# Substitutions in an antibody Fv against an antibiotic biosynthesis monooxygenase

The target is an antibiotic biosynthesis monooxygenase from Hyphomicrobiales.

Target sequence (residues written without a prefix): MTARRDGYAVIVTFAVEPAYREAFRHAILGNASASRTLEPGCSVFDVCESEDGSEVFLYEIYDSEAAFREHLATDHFRRFDALVAPWVVDKRVKTYHRLVKD

Starting Fv (heavy chain H: and light chain L:, each numbered sequentially): VH: QVQLLQSGAELVRPGASVTLSCKASGYTESDLHMHWVKQTPVRGLDWIGAFYPEYNLTASNQKVKGRAILTADKSSSTAYMELRSLTSEDSAVYYCTRFAGFDQGGVWGTGTTVTVSS VL: DVLMTQTPLSLPVSLGGQASISCRSSQSLVRWGGENMVEWYLQKPGQSPKLLIYKASNRASGVPDRFSGSGSGTDFTLKISRVETEDLGVYYCFQPYRMGFTFGGGTKLEIK

This is the structural model for those sequences.
Amino acid sequence: MTARRDGYAVIVTFAVEPAYREAFRHAILGNASASRTLEPGCSVFDVCESEDGSEVFLYEIYDSEAAFREHLATDHFRRFDALVAPWVVDKRVKTYHRLVKD
Amino acid sequence: QVQLLQSGAELVRPGASVTLSCKASGYTESDLHMHWVKQTPVRGLDWIGAFYPEYNLTASNQKVKGRAILTADKSSSTAYMELRSLTSEDSAVYYCTRFAGFDQGGVWGTGTTVTVSS
Amino acid sequence: DVLMTQTPLSLPVSLGGQASISCRSSQSLVRWGGENMVEWYLQKPGQSPKLLIYKASNRASGVPDRFSGSGSGTDFTLKISRVETEDLGVYYCFQPYRMGFTFGGGTKLEIK
Repeated sequence: MTARRDGYAVIVTFAVEPAYREAFRHAILGNASASRTLEPGCSVFDVCESEDGSEVFLYEIYDSEAAFREHLATDHFRRFDALVAPWVVDKRVKTYHRLVKD
Repeated sequence: QVQLLQSGAELVRPGASVTLSCKASGYTESDLHMHWVKQTPVRGLDWIGAFYPEYNLTASNQKVKGRAILTADKSSSTAYMELRSLTSEDSAVYYCTRFAGFDQGGVWGTGTTVTVSS
Repeated sequence: DVLMTQTPLSLPVSLGGQASISCRSSQSLVRWGGENMVEWYLQKPGQSPKLLIYKASNRASGVPDRFSGSGSGTDFTLKISRVETEDLGVYYCFQPYRMGFTFGGGTKLEIK
């Protein structure tokens, strides 16, 4: 059994100020939809939240690191990022190579 | 090119309300939120708040919470700030602005002088 | 709120001289990705503030290269080389990063 790298995974977590959680939820769901619809190199963009909504977790899969860099250059991402930055207490990003069988 | 044109000077009595307007030109739908800043000689520049029309969300300085009502009319590209229960401490120049921060920015309105006569 | 402490409050300078203005924040203004979220504005008498520097060191469009911004974390500096009469006014630092946005107290640049 061998494994190969197939895809570039990006994990993002946000801690969001209480007053802005509803607005953030709507903004991030919009960015997720735009990413999946407008970016051929984005195959997964899942948005999850903690029980009280204080943390938001993103699971993103891109074809490659280059496809992720293209995502960062899109208008929809840049506008999202600029909009929500003051609402966010903390943002963390980790990147991985996705492993698949065969 | 974004330009922000504000309404003219206001002379008002204590206890009254005033509504200030800020009309944007060159404004796009993705570029909908507006900030308001108060300026006095003593305190300099003070951020009052922002209104995000897409989310019907107001963020405001605690000092003016409840007295400053921020709105916008997307069809006319105009932001509004209503200040209620005015006192002499509300005499100031008020600006609307799009900060450079994370968005199109660094554009400030022409300013509106509000004078609250005692 | 993040406190922005600006010094000096008044800065007399000779025409053609150099000016340096300091701004310290009570909290780090570094966002994820390393950007320093500080802006510098100039307000000339009778005018609205105008952006000079954004993200601590980037000059806004049309701003002469004699204006430069630097610093990181909590300590930021605006420098003006070869001061001209058109540079007179009040300079403000500003943080647009943490909600409850705050300005420095201002520095009046004047010709001695």

However plausible they seem, all structures and binding effects described here are computed rather than measured.

1. The first variant carries H:Y55F in CDR-H2, where the tyrosine rests against target residues A23, H26, A27, L83 and W87. It is expected to bind about as well as the starting design, which remains the parent. Phenylalanine keeps the same contacts, suggesting that the hydroxyl adds little.

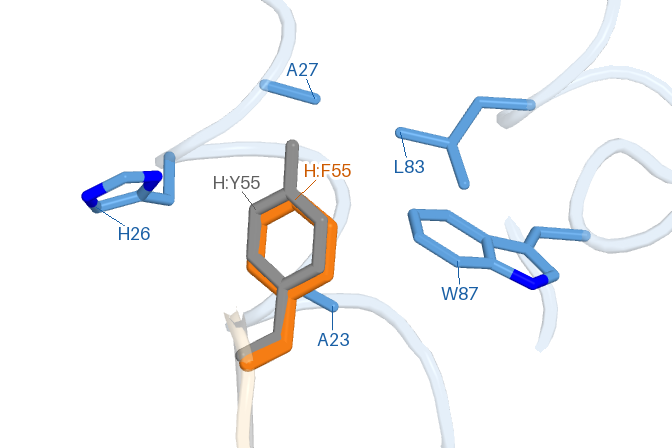
H:Y55F is shown with A23, H26, A27, L83 and W87, with the old side chain gray, the new one orange and target residues blue. Each close-up shows one of several predicted models, with close polar atoms joined by dashes; the discussion ignores those that don't recur across predictions.

2. L:G100P replaces a CDR-L3 glycine that has no consistent contact with the target. A weaker binder is expected, and its position on the target is uncertain. Proline may restrict a backbone conformation that the loop needs.

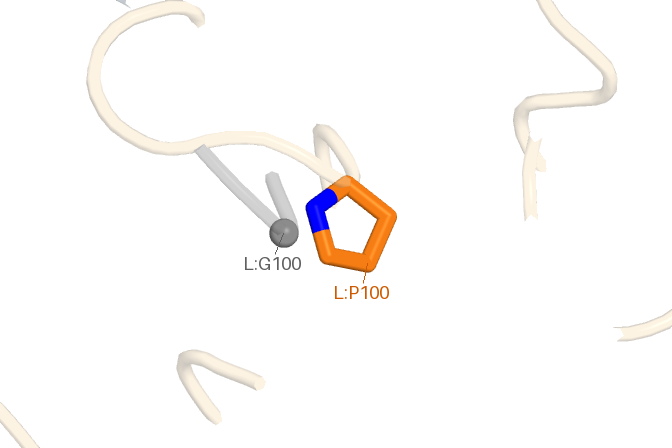
L:G100P is shown with no target residue near enough to draw.

3. H:Y52S and H:F102T are made together. The CDR-H2 tyrosine lies against L83 and W87, while the CDR-H3 phenylalanine grazes R78 and A82. The variant is expected to be a much weaker binder and cannot be placed reliably. Lost aromatic packing is a plausible cause, but the two effects are not separated.

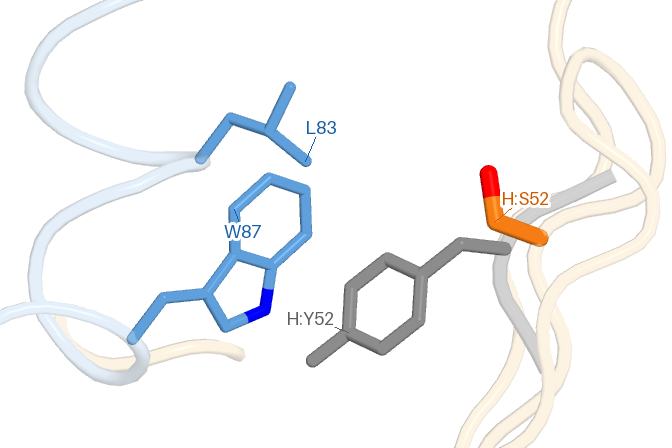
H:Y52S is overlaid on the parent's pose beside L83 and W87.

4. H:D31E is paired with L:R98Y. The CDR-H1 aspartate makes no lasting target contact, and the CDR-L3 arginine brushes V88 and V89. The pair is expected to give a weaker binder, with no dependable binding geometry. These sparse contacts do not explain the decline.

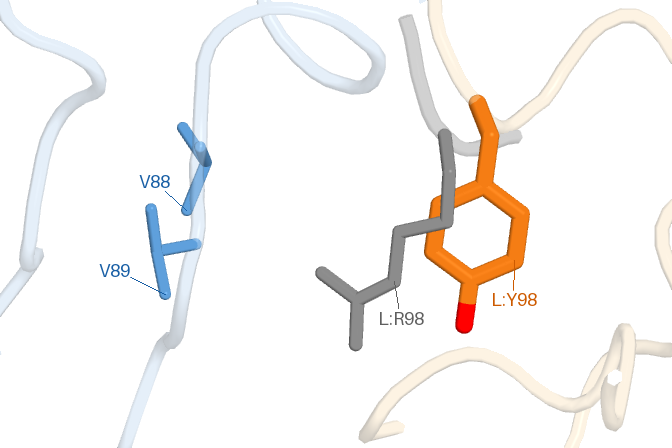
L:R98Y is shown with V88 and V89.

5. H:Y52L changes only the tyrosine that meets L83 and W87. The prediction is a much weaker binder, without a well-defined pose. Leucine is hydrophobic too, so the site probably needs the breadth or flatness of a ring.

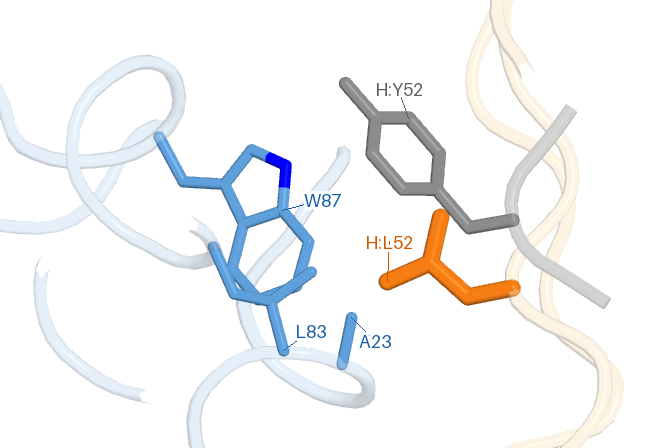
H:Y52L is shown with A23, L83 and W87.

6. H:Y52V puts valine in place of the same tyrosine against L83 and W87. This variant is also expected to be a far weaker binder, and its placement is unresolved. The short, branched side chain probably cannot span both target residues.

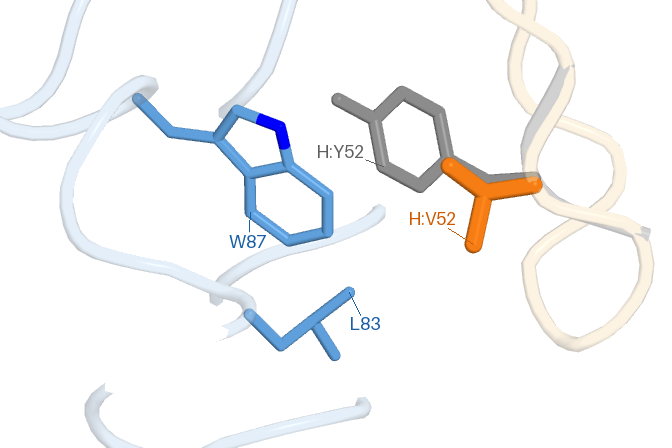
H:Y52V is overlaid on the parent's pose beside L83 and W87.

7. L:F101Y adds a hydroxyl to the CDR-L3 ring that sits against P86. A much weaker binder is expected, and no reliable complex emerges. The hydroxyl may lack room or a hydrogen-bonding partner.

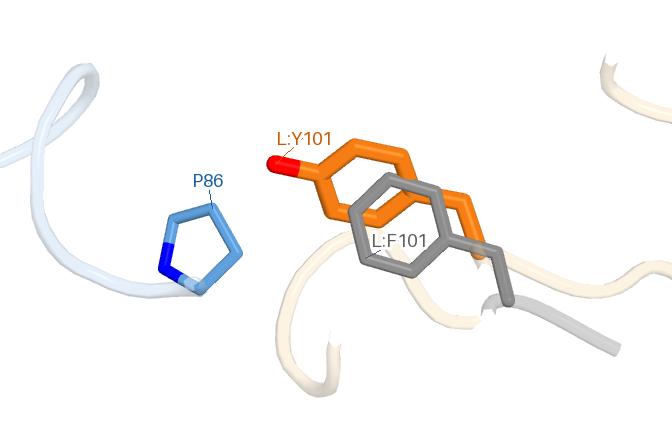
L:F101Y is shown with P86.

8. L:F101W exchanges that same ring on P86 for an indole. Relative to the parent, the variant is expected to be a far weaker binder, again of uncertain placement. Together with the tyrosine result, this suggests a space that admits little beyond phenylalanine.

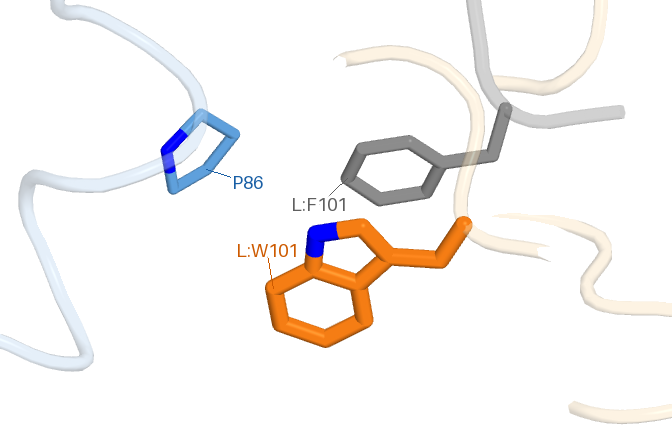
L:F101W is shown with P86.

9. H:F102L is combined with L:Y97F. The heavy-chain phenylalanine lightly touches R78 and A82, as the CDR-L3 tyrosine does A85 and P86. The variant is expected to be a stronger binder and becomes the parent. H:L102 settles against A82, while L:F97 keeps the same marginal contacts. Closer packing on the target helix may help, although neither substitution can be credited alone.

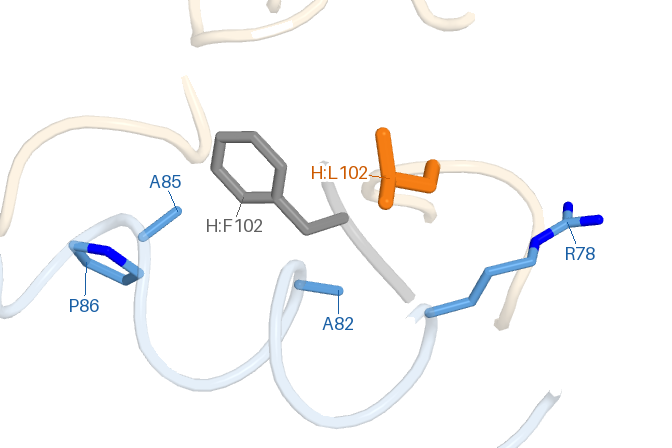
H:F102L is shown with R78, A82, A85 and P86.

10. H:L102Y replaces the new leucine on A82. A stronger binder is expected, so the tyrosine is carried forward. It lies against R78 and hydrogen-bonds to that residue's backbone. Elsewhere, L:R98 trades a hydrogen bond to the V88 backbone for a salt bridge with E17, and L:M99 gains contact with W87 and a backbone-to-backbone hydrogen bond with P86. The gain may reflect both the polar-tipped ring and a resettling of CDR-L3.

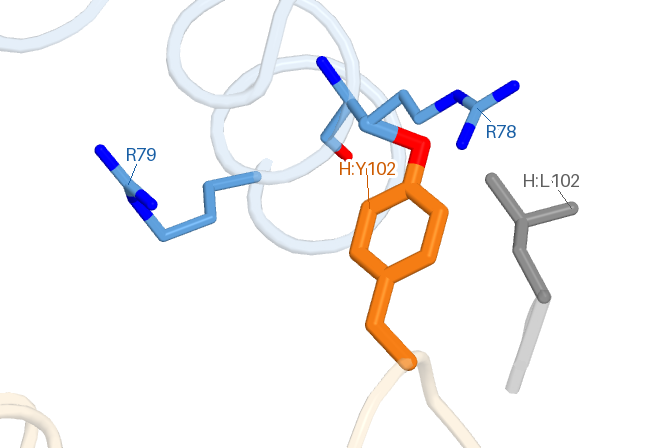
H:L102Y is shown with R78 and R79, the earlier binder overlaid on the new pose.

11. L:R31L replaces a CDR-L1 arginine that rests on A85. The result is expected to be a much weaker binder. Leucine only skims D81 and A85, and the newly gained interactions of L:R98 and L:M99 disappear. The long, charged arginine may help seat the light chain near the acidic D81.

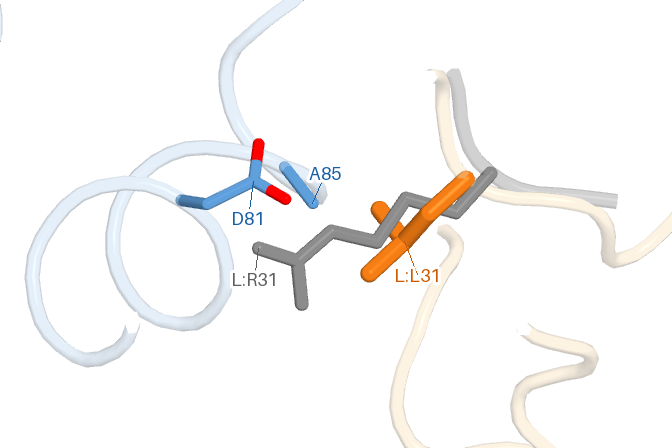
L:R31L is shown with D81 and A85, the earlier binder overlaid on the new pose.

12. H:Y55N and L:F101L together replace the ring on A23, H26, A27, L83 and W87 and the ring on P86. A far weaker binder is expected, with no trustworthy pose. Smaller side chains probably cover these largely nonpolar surfaces poorly, though either substitution could be responsible.

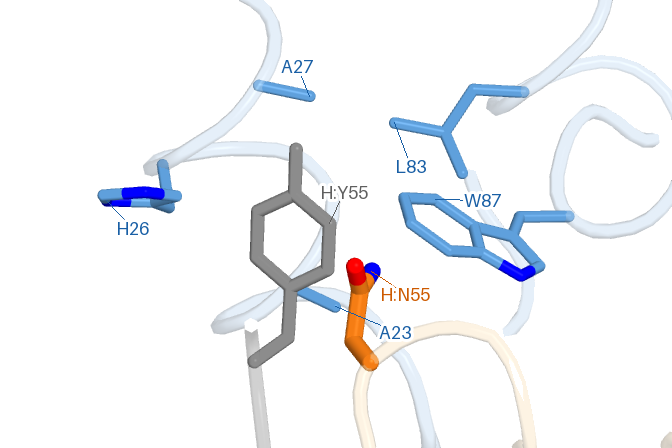
H:Y55N is shown with A23, H26, A27, L83 and W87.

13. L:M99W alters the CDR-L3 methionine that contacts Y20, P86 and W87 and shares a backbone hydrogen bond with P86. The variant is expected to be a much weaker binder, and its orientation is uncertain. A rigid indole probably cannot fit where the flexible methionine does.

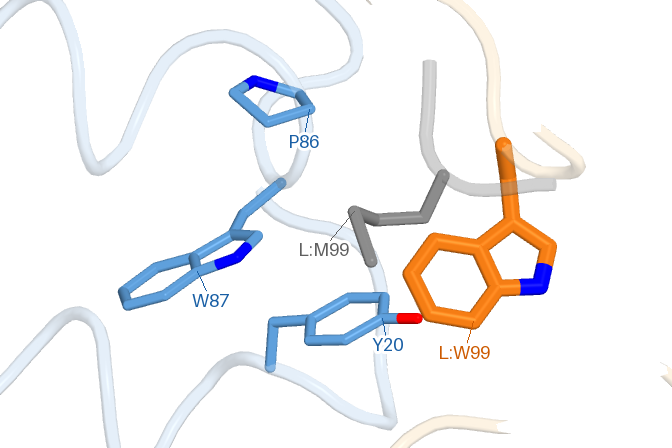
L:M99W is overlaid on the parent's pose beside Y20, P86 and W87.

14. H:Y52F removes the hydroxyl from the ring against L83 and W87. This variant is expected to be a stronger binder and takes over as parent. Phenylalanine keeps both contacts, and L:W32 gains one with D90. Given the leucine and valine results, this patch appears to favor an aromatic ring, preferably without a polar tip.

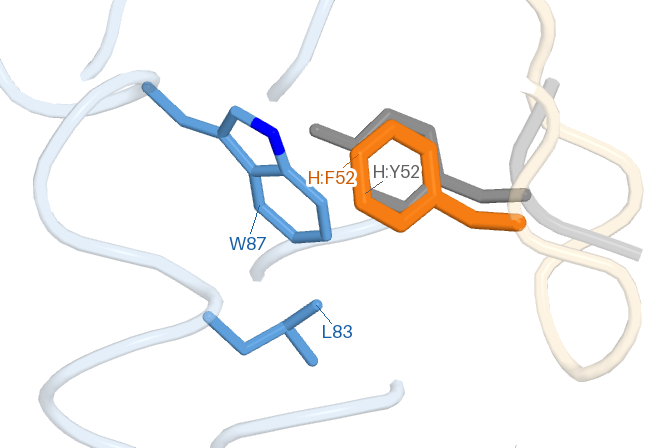
H:Y52F is shown with L83 and W87.

15. L:F101Y is made in the new parent, where the phenylalanine still meets P86. As before, a far weaker binder is expected, with no settled pose. The apparent intolerance of a hydroxyl here persists despite the substitutions elsewhere.

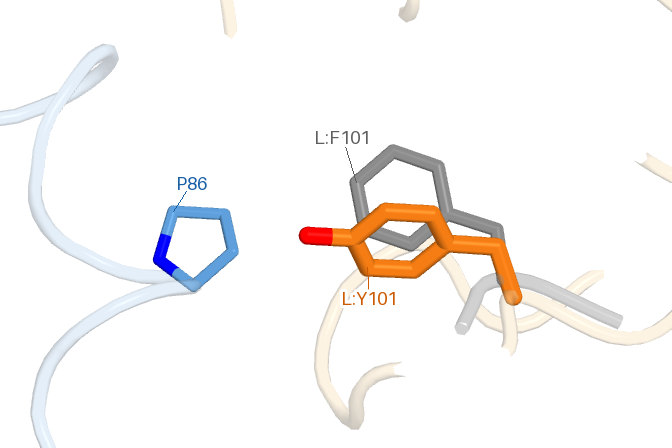
L:F101Y is overlaid on the parent's pose beside P86.

16. L:M99W is made in this parent too, whose methionine retains its contacts with Y20, P86 and W87 and its backbone hydrogen bond. The expectation is again a much weaker binder that cannot be positioned with confidence. Crowding remains the likely cause.

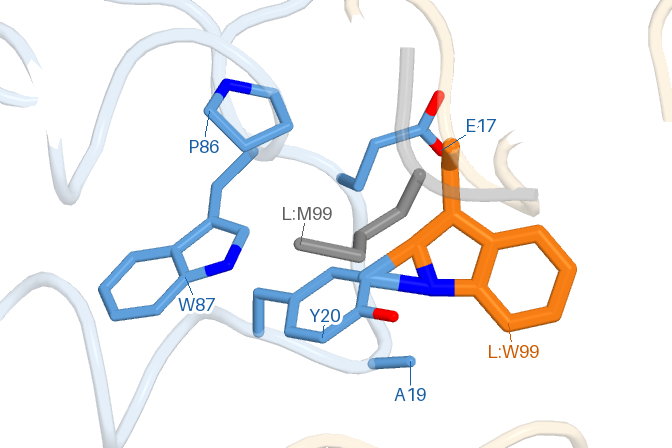
L:M99W is shown with E17, A19, Y20, P86 and W87.

17. L:P96E replaces a CDR-L3 proline in slight contact with P86. It is expected to yield a far weaker binder. Glutamate keeps that slight contact, while L:W32 loses its packing against A85. So small a change in contacts hardly explains the result, which may instead reflect lost loop rigidity or a poorly accommodated charge.

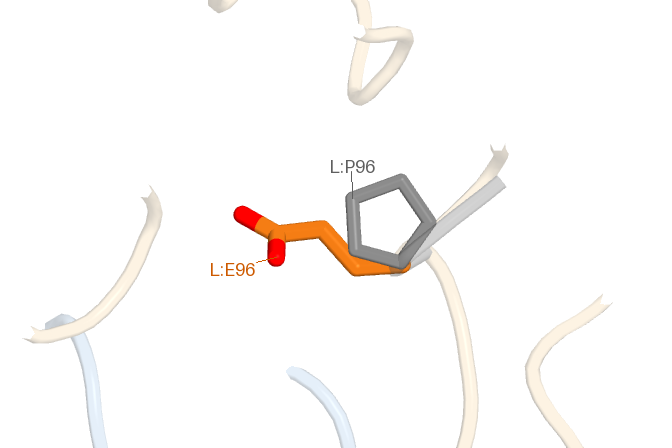
L:P96E is shown with no target residue near enough to draw.

18. L:R31L is made in the current parent, where the arginine still lies on A85. Once more, the variant is expected to be a much weaker binder. Leucine just reaches A85, and L:W32 loses its contact with D90. The arginine again seems to support contacts beyond its own.

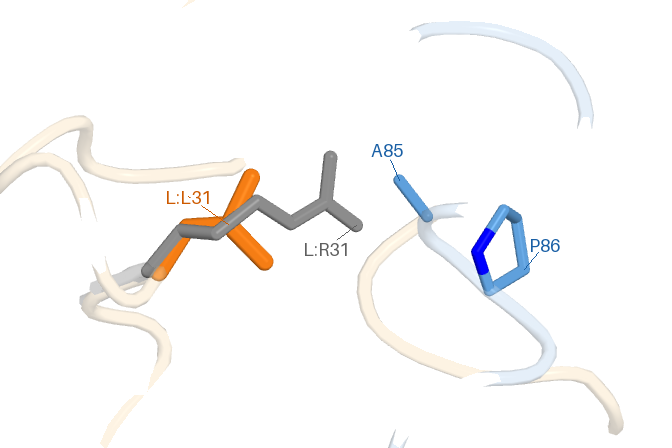
L:R31L is shown with A85 and P86.

The best design is variant 14, which differs from the start by H:Y52F, H:F102Y and L:Y97F. It is expected to be a much stronger binder than the starting Fv, although its interface is modelled with only moderate confidence.

Final sequence: VH: QVQLLQSGAELVRPGASVTLSCKASGYTESDLHMHWVKQTPVRGLDWIGAFFPEYNLTASNQKVKGRAILTADKSSSTAYMELRSLTSEDSAVYYCTRFAGYDQGGVWGTGTTVTVSS VL: DVLMTQTPLSLPVSLGGQASISCRSSQSLVRWGGENMVEWYLQKPGQSPKLLIYKASNRASGVPDRFSGSGSGTDFTLKISRVETEDLGVYYCFQPFRMGFTFGGGTKLEIK

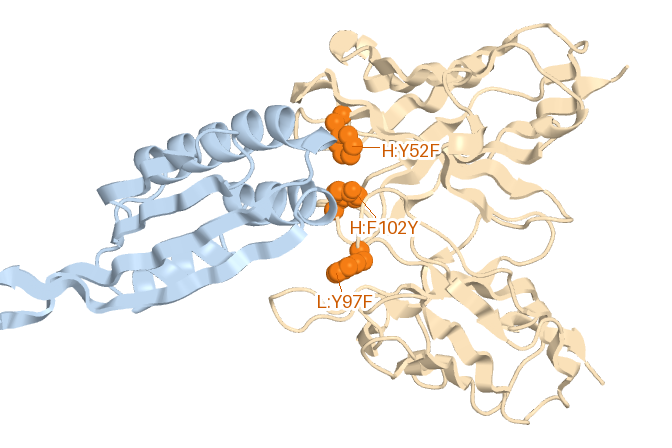
The final complex is shown with the target pale blue, the binder pale orange and the side chains that differ from the start as orange spheres.

The predictions favor close-fitting, mostly nonpolar side chains around target residues Y20, L83, P86 and W87. In CDR-H2, this means phenylalanine at H:52 and either tyrosine or phenylalanine at H:55, with H:L57 and H:A59 covering Y20. Tyrosine is the preferred residue among those tried at H:102, and in the final model it lies against A82 and L83. Nearby, H:E29 forms a salt bridge with R79 and H:D103 also touches that arginine, though neither position is tested.

In the light chain, the predictions favor a flexible methionine at L:99 and phenylalanine at L:101 around P86, with arginine at L:31, proline at L:96 and glycine at L:100. L:W32 extends the interface across A85, V88, D90 and K91, and L:R98 pairs with E17. L:F97 is retained, but its own contribution is unknown. The changes to avoid are aliphatic side chains at H:52, larger rings at L:101, tryptophan at L:99, leucine at L:31, glutamate at L:96 and proline at L:100.